Client: A loop tyrosine stands out at this site on the Lactococcus [ribosomal protein bS18]-alanine N-acetyltransferase.

The target is: MMLTIRALDSSHEHPAEAIFEVLSSVYEYSPWSLEYLKKDLALPYSHYYVALDSDKIIGFLAITKLINEIEITNLAVCKAYQRQNIAHRLFALILEQSEEEMLNDSETTLFLEVRASNVIAQKLYQNLGFEAYHTRKNYYQDPVEDAILMRKLI

The starting minibinder is: FFLDLSFEEMMDFLGELLAEYLEDHENFDEDDVDDDVVKAIAKQVGVSPPILRKYIRIYRYVKRQRSQ

Co-folded model of the target and the binder:
Amino acid sequence: MMLTIRALDSSHEHPAEAIFEVLSSVYEYSPWSLEYLKKDLALPYSHYYVALDSDKIIGFLAITKLINEIEITNLAVCKAYQRQNIAHRLFALILEQSEEEMLNDSETTLFLEVRASNVIAQKLYQNLGFEAYHTRKNYYQDPVEDAILMRKLI
Amino acid sequence: FFLDLSFEEMMDFLGELLAEYLEDHENFDEDDVDDDVVKAIAKQVGVSPPILRKYIRIYRYVKRQRSQ
């Protein structure tokens, strides 16, 4: 297995479809449609990082990057590739690139929203240095559920 | 419909929708857009509340940059 972690670039063929397949492997109903992925890949401020097994996208991390703010908008790793620190490696790449790009001493806030019941993801984020700071009541649907907002300063 | 808009069209349309709910849709804090407003607009435009919150943050950022 040749695992590579890097930014998604224009050389990838059909990236929206590949990312949709990753989401479909993790969720019974993907939280993002293929149409949304096609739009989001073309939007300014949206950036994607991928985990590749050879040429196959098997995990990804999506962000919205503004000057002093980075929102983690989605993270998924195919079930067959879980438990291999891939999520940690994706986050590590973002942290490394953010420090290199922001040589000014301005602080950058990383933040995200996660279902209150998703304790596995919350623990992952806590181990990465995120802290819960707010709750949005009944924010998610299907089922209705609170969102926990988490942030990390870097 | 909303996802078919160009980025500039999306920003203009979102500004028009936000103007219905905010006193100053070009200079506001995240707390000024409560969750019930986000849910209503998200349903109207056919995206999830998290996706709409993302676009609202981008809109606010763009307006602040262009006004300064």

Consultant: That is target Tyr139, which meets the start of the binder's third helix. All structures and outcomes here come from a model, with nothing measured at the bench.

Client: Take Phe7Leu + Tyr61Phe. Binder Phe7 rests against target Leu43 and Tyr45, and Tyr61 against target Tyr45, Leu66 and Ile67.

Consultant: Predicted binding is essentially unchanged, so the start remains the incumbent, the design to beat. Leu7 only grazes its patch, while Phe61 keeps the same neighbours, suggesting the hydroxyl is dispensable.

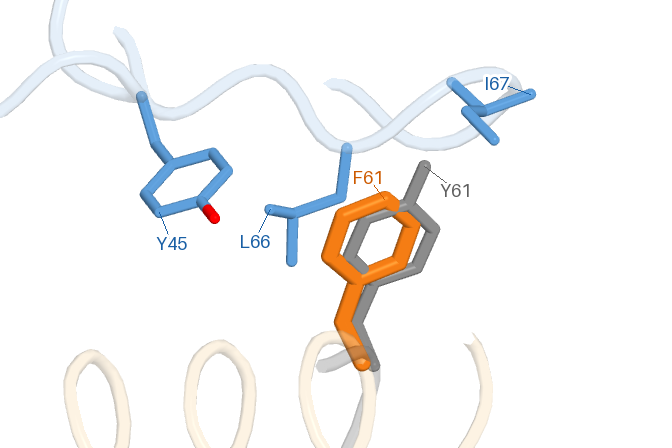
Tyr61Phe, with the old side chain gray and the new orange, beside target Tyr45, Leu66 and Ile67 in blue. In every panel, a dashed line is a polar contact in that particular model; only those that persist from model to model count as bonds in the text.

Client: What about Lys39Ile + Lys54Tyr + Ile58Phe + Gln65Leu? Binder Lys54 pairs with target Asp40 and hydrogen-bonds to Tyr36 and Ser46. Binder Lys39 bonds to target Asn138's backbone, Ile58 touches target Tyr45 and Thr64, and Gln65 grazes target Ile67.

Consultant: This candidate underperforms badly in silico and cannot be placed reliably. Losing Lys54's polar network is a plausible cause, though not an isolated one.

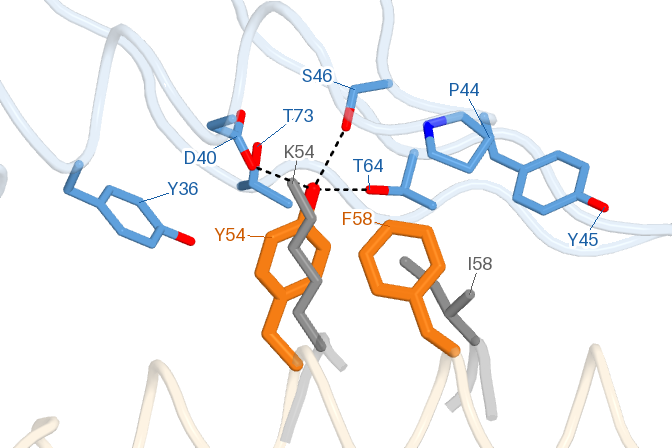
Lys54Tyr + Ile58Phe with target Tyr36, Asp40, Tyr45 and Thr64.

Client: And Leu5Trp + Ile51Trp? Leu5's backbone bonds to target Lys39, and Ile51 nestles against target Trp32 and Tyr36.

Consultant: It is predicted to bind far worse. The backbone bond survives, but Trp51 loses target Trp32, and binder Lys54 loses target Ser46. The bulky rings may shift the whole interface.

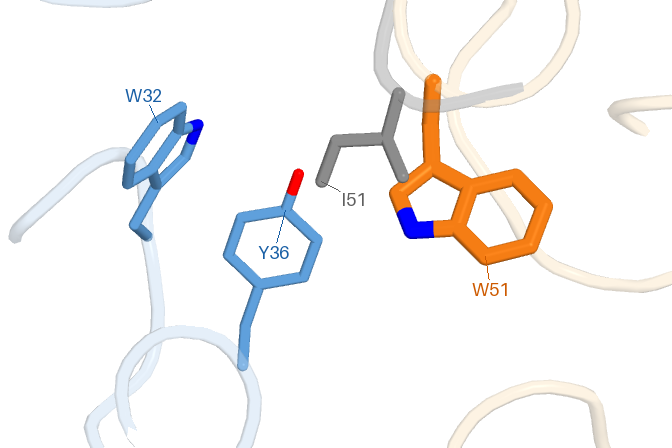
Ile51Trp with target Trp32 and Tyr36.

Client: Consider Glu30Trp + Ile51Val + Lys54Arg + Arg57Leu. Beyond the Ile51 and Lys54 contacts, Glu30 skims target Arg136, and Arg57 forms salt bridges with target Glu71 and Glu113.

Consultant: Predicted binding is reduced. Trp30 and Leu57 touch target Phe111, Val51 loses target Trp32, and Arg54 keeps target Asp40 but not Ser46. Nonpolar contact probably cannot replace Arg57's charge pairing.

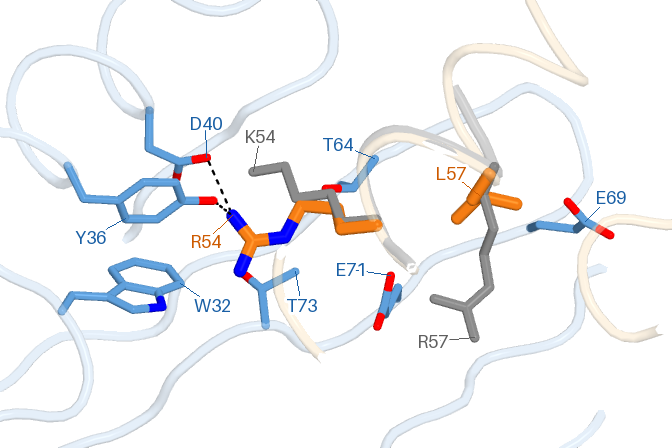
Lys54Arg + Arg57Leu with target Tyr36, Asp40 and Glu71.

Client: How about Glu30Asp + Asp35Leu + Lys54Arg + Val62Phe? Asp35 pairs with target Arg136, and Val62 touches target Tyr45.

Consultant: By the model, it is less likely to bind. Asp30 approaches the like-charged target Glu69, Leu35 meets target Tyr139, and Phe62 hardly reaches target Tyr45. Arg54 loses target Asp40 and Ser46, so lysine's smaller tip may fit better.

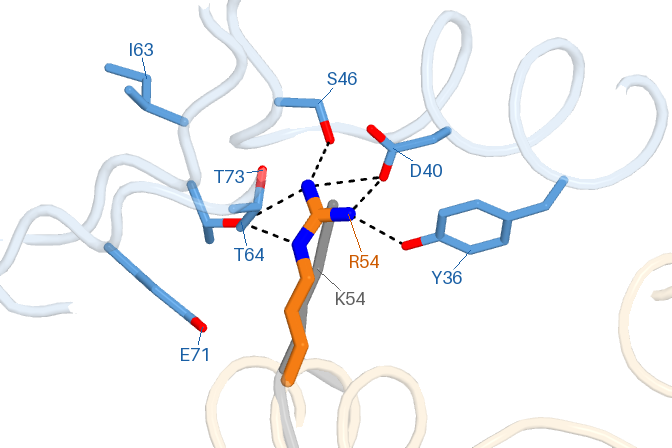
Lys54Arg with target Tyr36, Asp40 and Ser46.

Client: And Leu3Ile + Pro49Asp + Ile51Val + Arg53Lys? Leu3 and Ile51 share target Tyr36, Pro49 touches and backbone-bonds to target Tyr139, and Arg53 lies against target Arg136.

Consultant: It underperforms in silico. Ile3 moves to target Lys39 and Lys53 stays by target Arg136. Asp49 lacks the backbone bond, Val51 misses target Trp32, and binder Arg57 loses target Glu113; any of these could contribute.

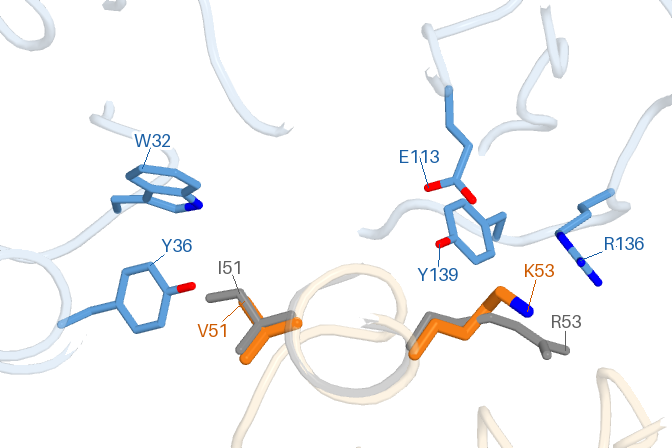
Arg53Lys + Ile51Val with target Trp32, Tyr36 and Arg136.

Client: Take Met10Gln + Val47Gln + Pro49Val + Tyr61Phe. Met10 grazes target Lys39, Val47 has no stable partner, and Pro49 and Tyr61 sit on target Tyr139 and Tyr45 respectively.

Consultant: This candidate is predicted to bind better and becomes the incumbent, carrying all four changes forward. Gln10 has no lasting contact, Gln47 brushes target Tyr36, and Val49 and Phe61 retain the old packing. The contacts do not explain the gain.

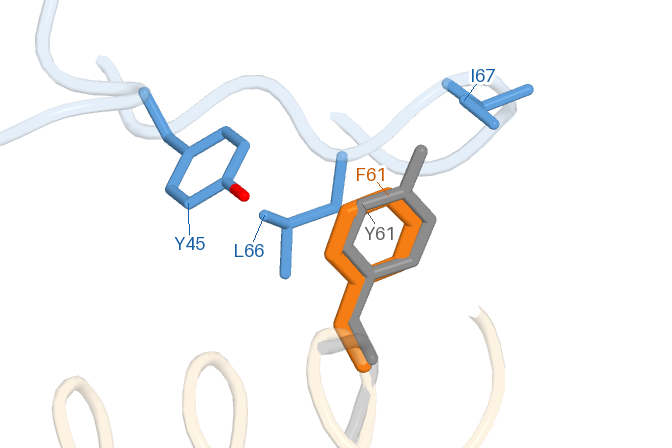
Tyr61Phe with target Tyr45, Leu66 and Ile67.

Client: What about Arg53Met + Lys54Ala? Arg53 now touches target Arg136 and Tyr139, while Lys54 holds target Tyr36, Asp40 and Ser46.

Consultant: Predicted binding falls. Met53 keeps target Tyr139 and removes a like-charge pairing, but Ala54 reaches none of lysine's partners, which probably outweighs any relief.

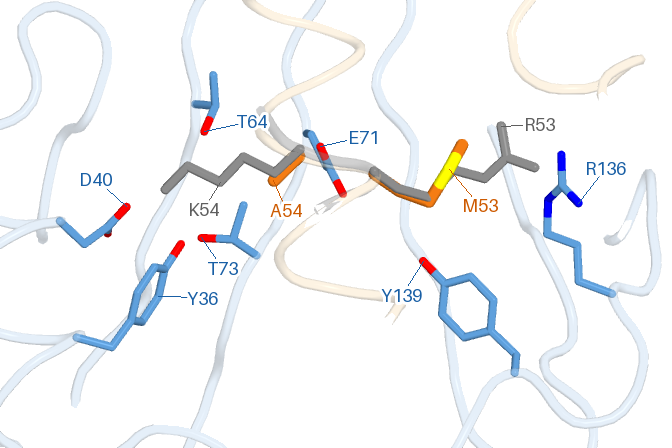
Lys54Ala + Arg53Met with target Asp40, Arg136 and Tyr139.

Client: And Gln47Arg + Pro50Met? Gln47 brushes target Tyr36, and Pro50 lies against target Tyr139 and Tyr140.

Consultant: It is predicted to bind worse. Arg47 grazes target Glu35 and Met50 keeps both tyrosines, so the contacts offer little explanation. Proline's rigidity may suit the start of this helix.

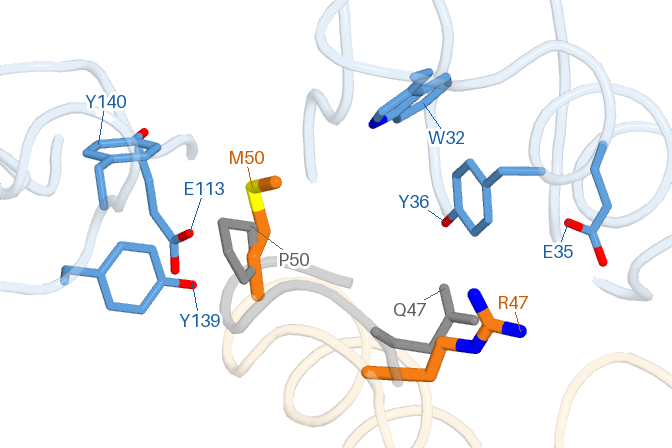
Pro50Met + Gln47Arg with target Glu35, Tyr139 and Tyr140.

Client: Consider Arg53Trp + Phe61Tyr, where the old residues contact target Arg136 and Tyr139, and the target's Tyr45 patch, respectively.

Consultant: Predicted binding is about level, and the incumbent stays. Both replacements keep their packing partners, and position 61 again seems to accept either ring.

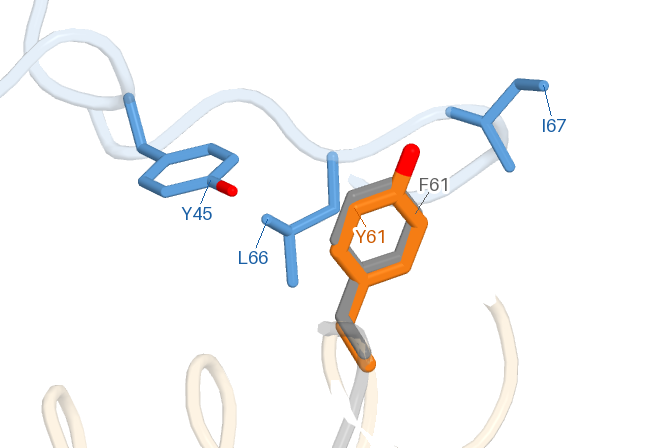
Phe61Tyr with target Tyr45, Leu66 and Ile67.

Client: How about Phe7Leu + Arg53Asp + Lys54His + Arg57Ala? Phe7 covers target Leu43 and Tyr45, Arg53 adjoins target Arg136, and Lys54 and Arg57 pair with the target's acids.

Consultant: By the model, it is far less likely to bind, and no dependable arrangement emerges. Removing the positive partners of target Asp40, Glu71 and Glu113 is the likeliest reason.

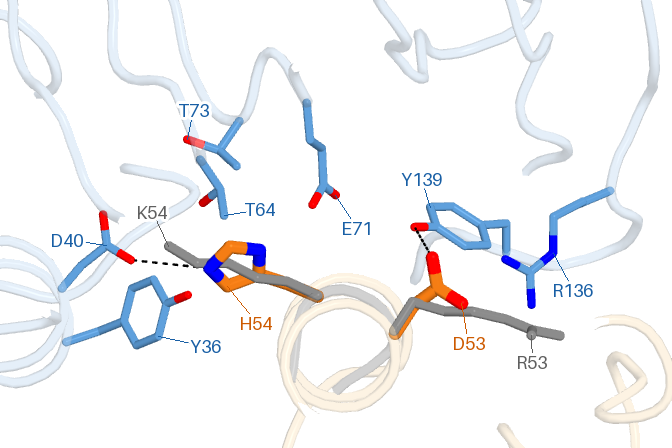
Lys54His + Arg53Asp with target Asp40, Glu71 and Arg136.

Client: And Glu30Gln + Arg53Phe + Tyr55Trp + Val62Lys? Glu30 now pairs with target Arg136, which Arg53 also touches. Tyr55 skims target Tyr36 and Leu43, and Val62 meets target Tyr45.

Consultant: It underperforms in silico. Phe53 keeps its neighbours and Trp55 settles on target Leu43, but Gln30 trades the salt bridge for a backbone bond and Lys62 scarcely reaches target Tyr45. Those losses may dominate.

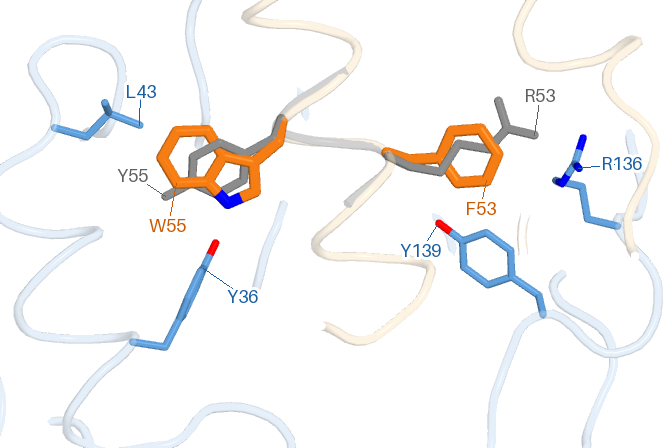
Arg53Phe + Tyr55Trp with target Leu43, Arg136 and Tyr139.

Client: What about Asp4Gly + Val49Lys? Asp4 sits near target Glu35, and Val49 against target Tyr139.

Consultant: Predicted binding is improved, making this the incumbent. Lys49 keeps target Tyr139 and adds a hydrogen bond to target Asn138's backbone, while Gly4 removes an acid facing an acid. Either change could be responsible.

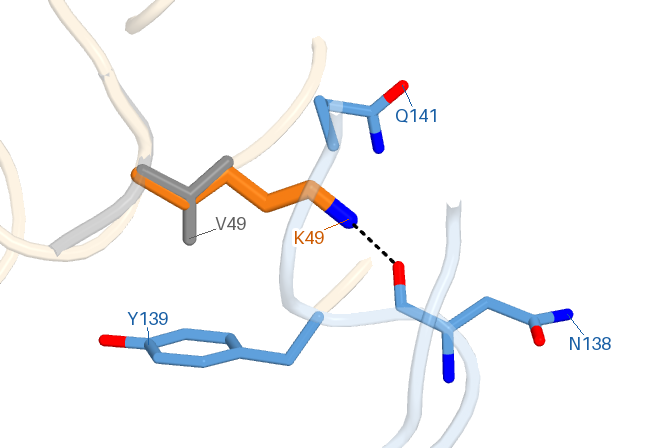
Val49Lys with target Asn138, Tyr139 and Gln141.

Client: Take Glu26Asp + Asp34Thr + Gln47Ile + Lys49Pro. Only Lys49 has steady partners, target Asn138 and Tyr139.

Consultant: This candidate is predicted to bind worse. The other three positions stay out of contact, and Pro49 keeps target Tyr139 but loses the bond to Asn138, which may account for the drop.

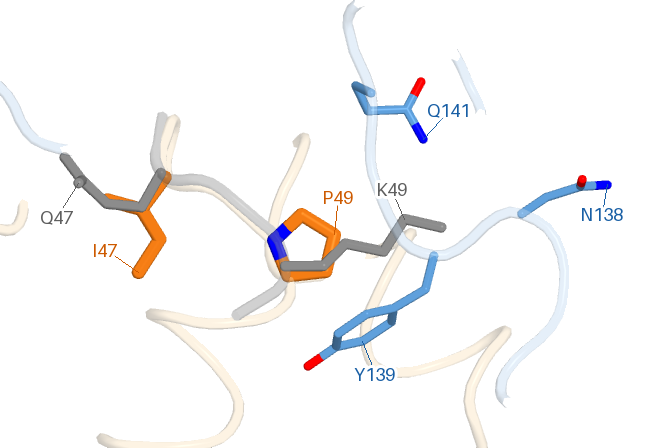
Lys49Pro + Gln47Ile with target Asn138, Tyr139 and Gln141.

Client: And Pro50Lys + Phe61Lys? Pro50 touches target Tyr139 and Tyr140, and Phe61 target Tyr45, Leu66 and Ile67.

Consultant: Predicted binding is sharply reduced. Lys50 bonds to target Thr73's backbone and Lys61 pairs with target Glu69, but they give up target Tyr140 and Tyr45. New polar bonds apparently cannot repay the lost ring packing.

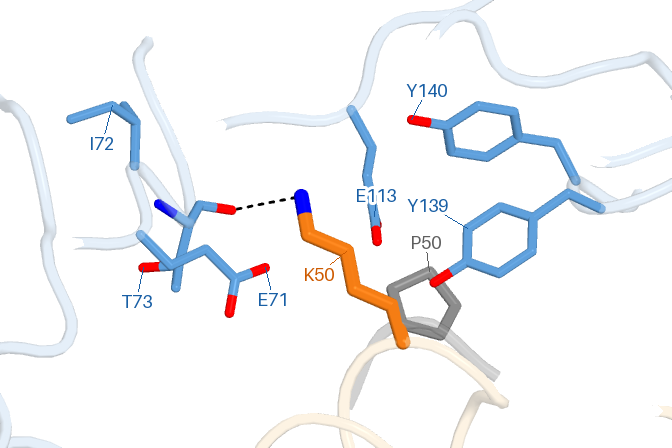
Pro50Lys with target Thr73, Tyr139 and Tyr140.

Client: Consider Asp35Asn + Lys49Ser + Phe61Tyr + Gln65His. In order, the old residues pair with target Arg136, bond to Asn138, cover Tyr45 and graze Ile67.

Consultant: It underperforms in silico. Tyr61 keeps its patch and His65 rests on target Ile67, but Asn35 loses the salt bridge and Ser49 the hydrogen bond. Those losses probably matter, although binder Lys39 now reaches target Asn138.

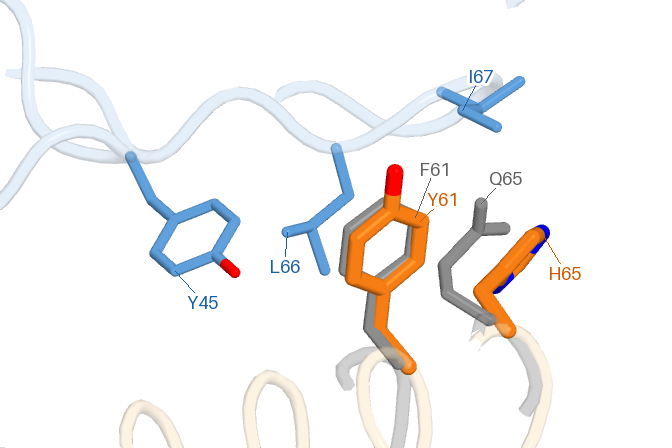
Phe61Tyr + Gln65His with target Tyr45, Leu66 and Ile67.

Client: How about Pro50Asn + Ile51Val? Pro50 meets target Tyr139 and Tyr140, and Ile51 target Trp32 and Tyr36.

Consultant: By the model, it is less likely to bind. Asn50 keeps only target Tyr139, Val51 only target Tyr36, and binder Lys54 loses target Ser46 and Thr64. Looser packing may unseat the next helical turn.

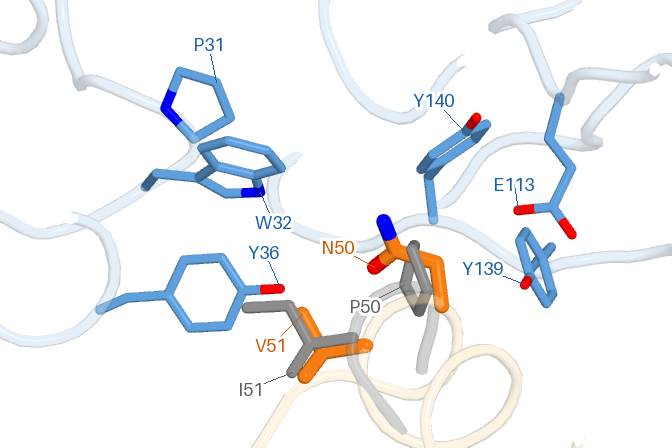
Pro50Asn + Ile51Val with target Trp32, Tyr36, Tyr139 and Tyr140.

Client: Which design comes out best?

Consultant: The incumbent, with Asp4Gly + Met10Gln + Val47Gln + Pro49Lys + Tyr61Phe, is predicted to bind better than the start, and its interface is confidently modelled.

Its sequence is: FFLGLSFEEQMDFLGELLAEYLEDHENFDEDDVDDDVVKAIAKQVGQSKPILRKYIRIYRFVKRQRSQ

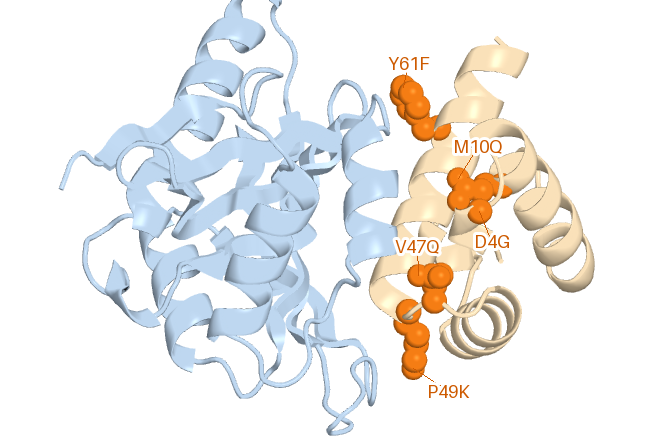
The final complex, with the target pale blue, the binder pale orange and side chains that differ from the start as orange spheres.

Client: So what does this target want from a binder?

Consultant: The changes all come in groups, so each position's role is inferred. The predictions favor a third helix with Lys54 facing target Asp40 and its neighbouring hydroxyls, and Arg57 bridging target Glu71 and Glu113. At the helix start, they favor Lys49 reaching target Asn138, Pro50 against target Tyr139 and Tyr140, and a medium-sized Ile51 against target Trp32 and Tyr36. Binder Phe7, Ile58 and either phenylalanine or tyrosine at 61 cover the patch around target Tyr45, while binder Asp35 pairs with target Arg136.

They weigh against replacing binder Lys54, even with arginine, removing Arg57's charge, resizing Ile51, or trading the rings at 50 and 61 for charged side chains.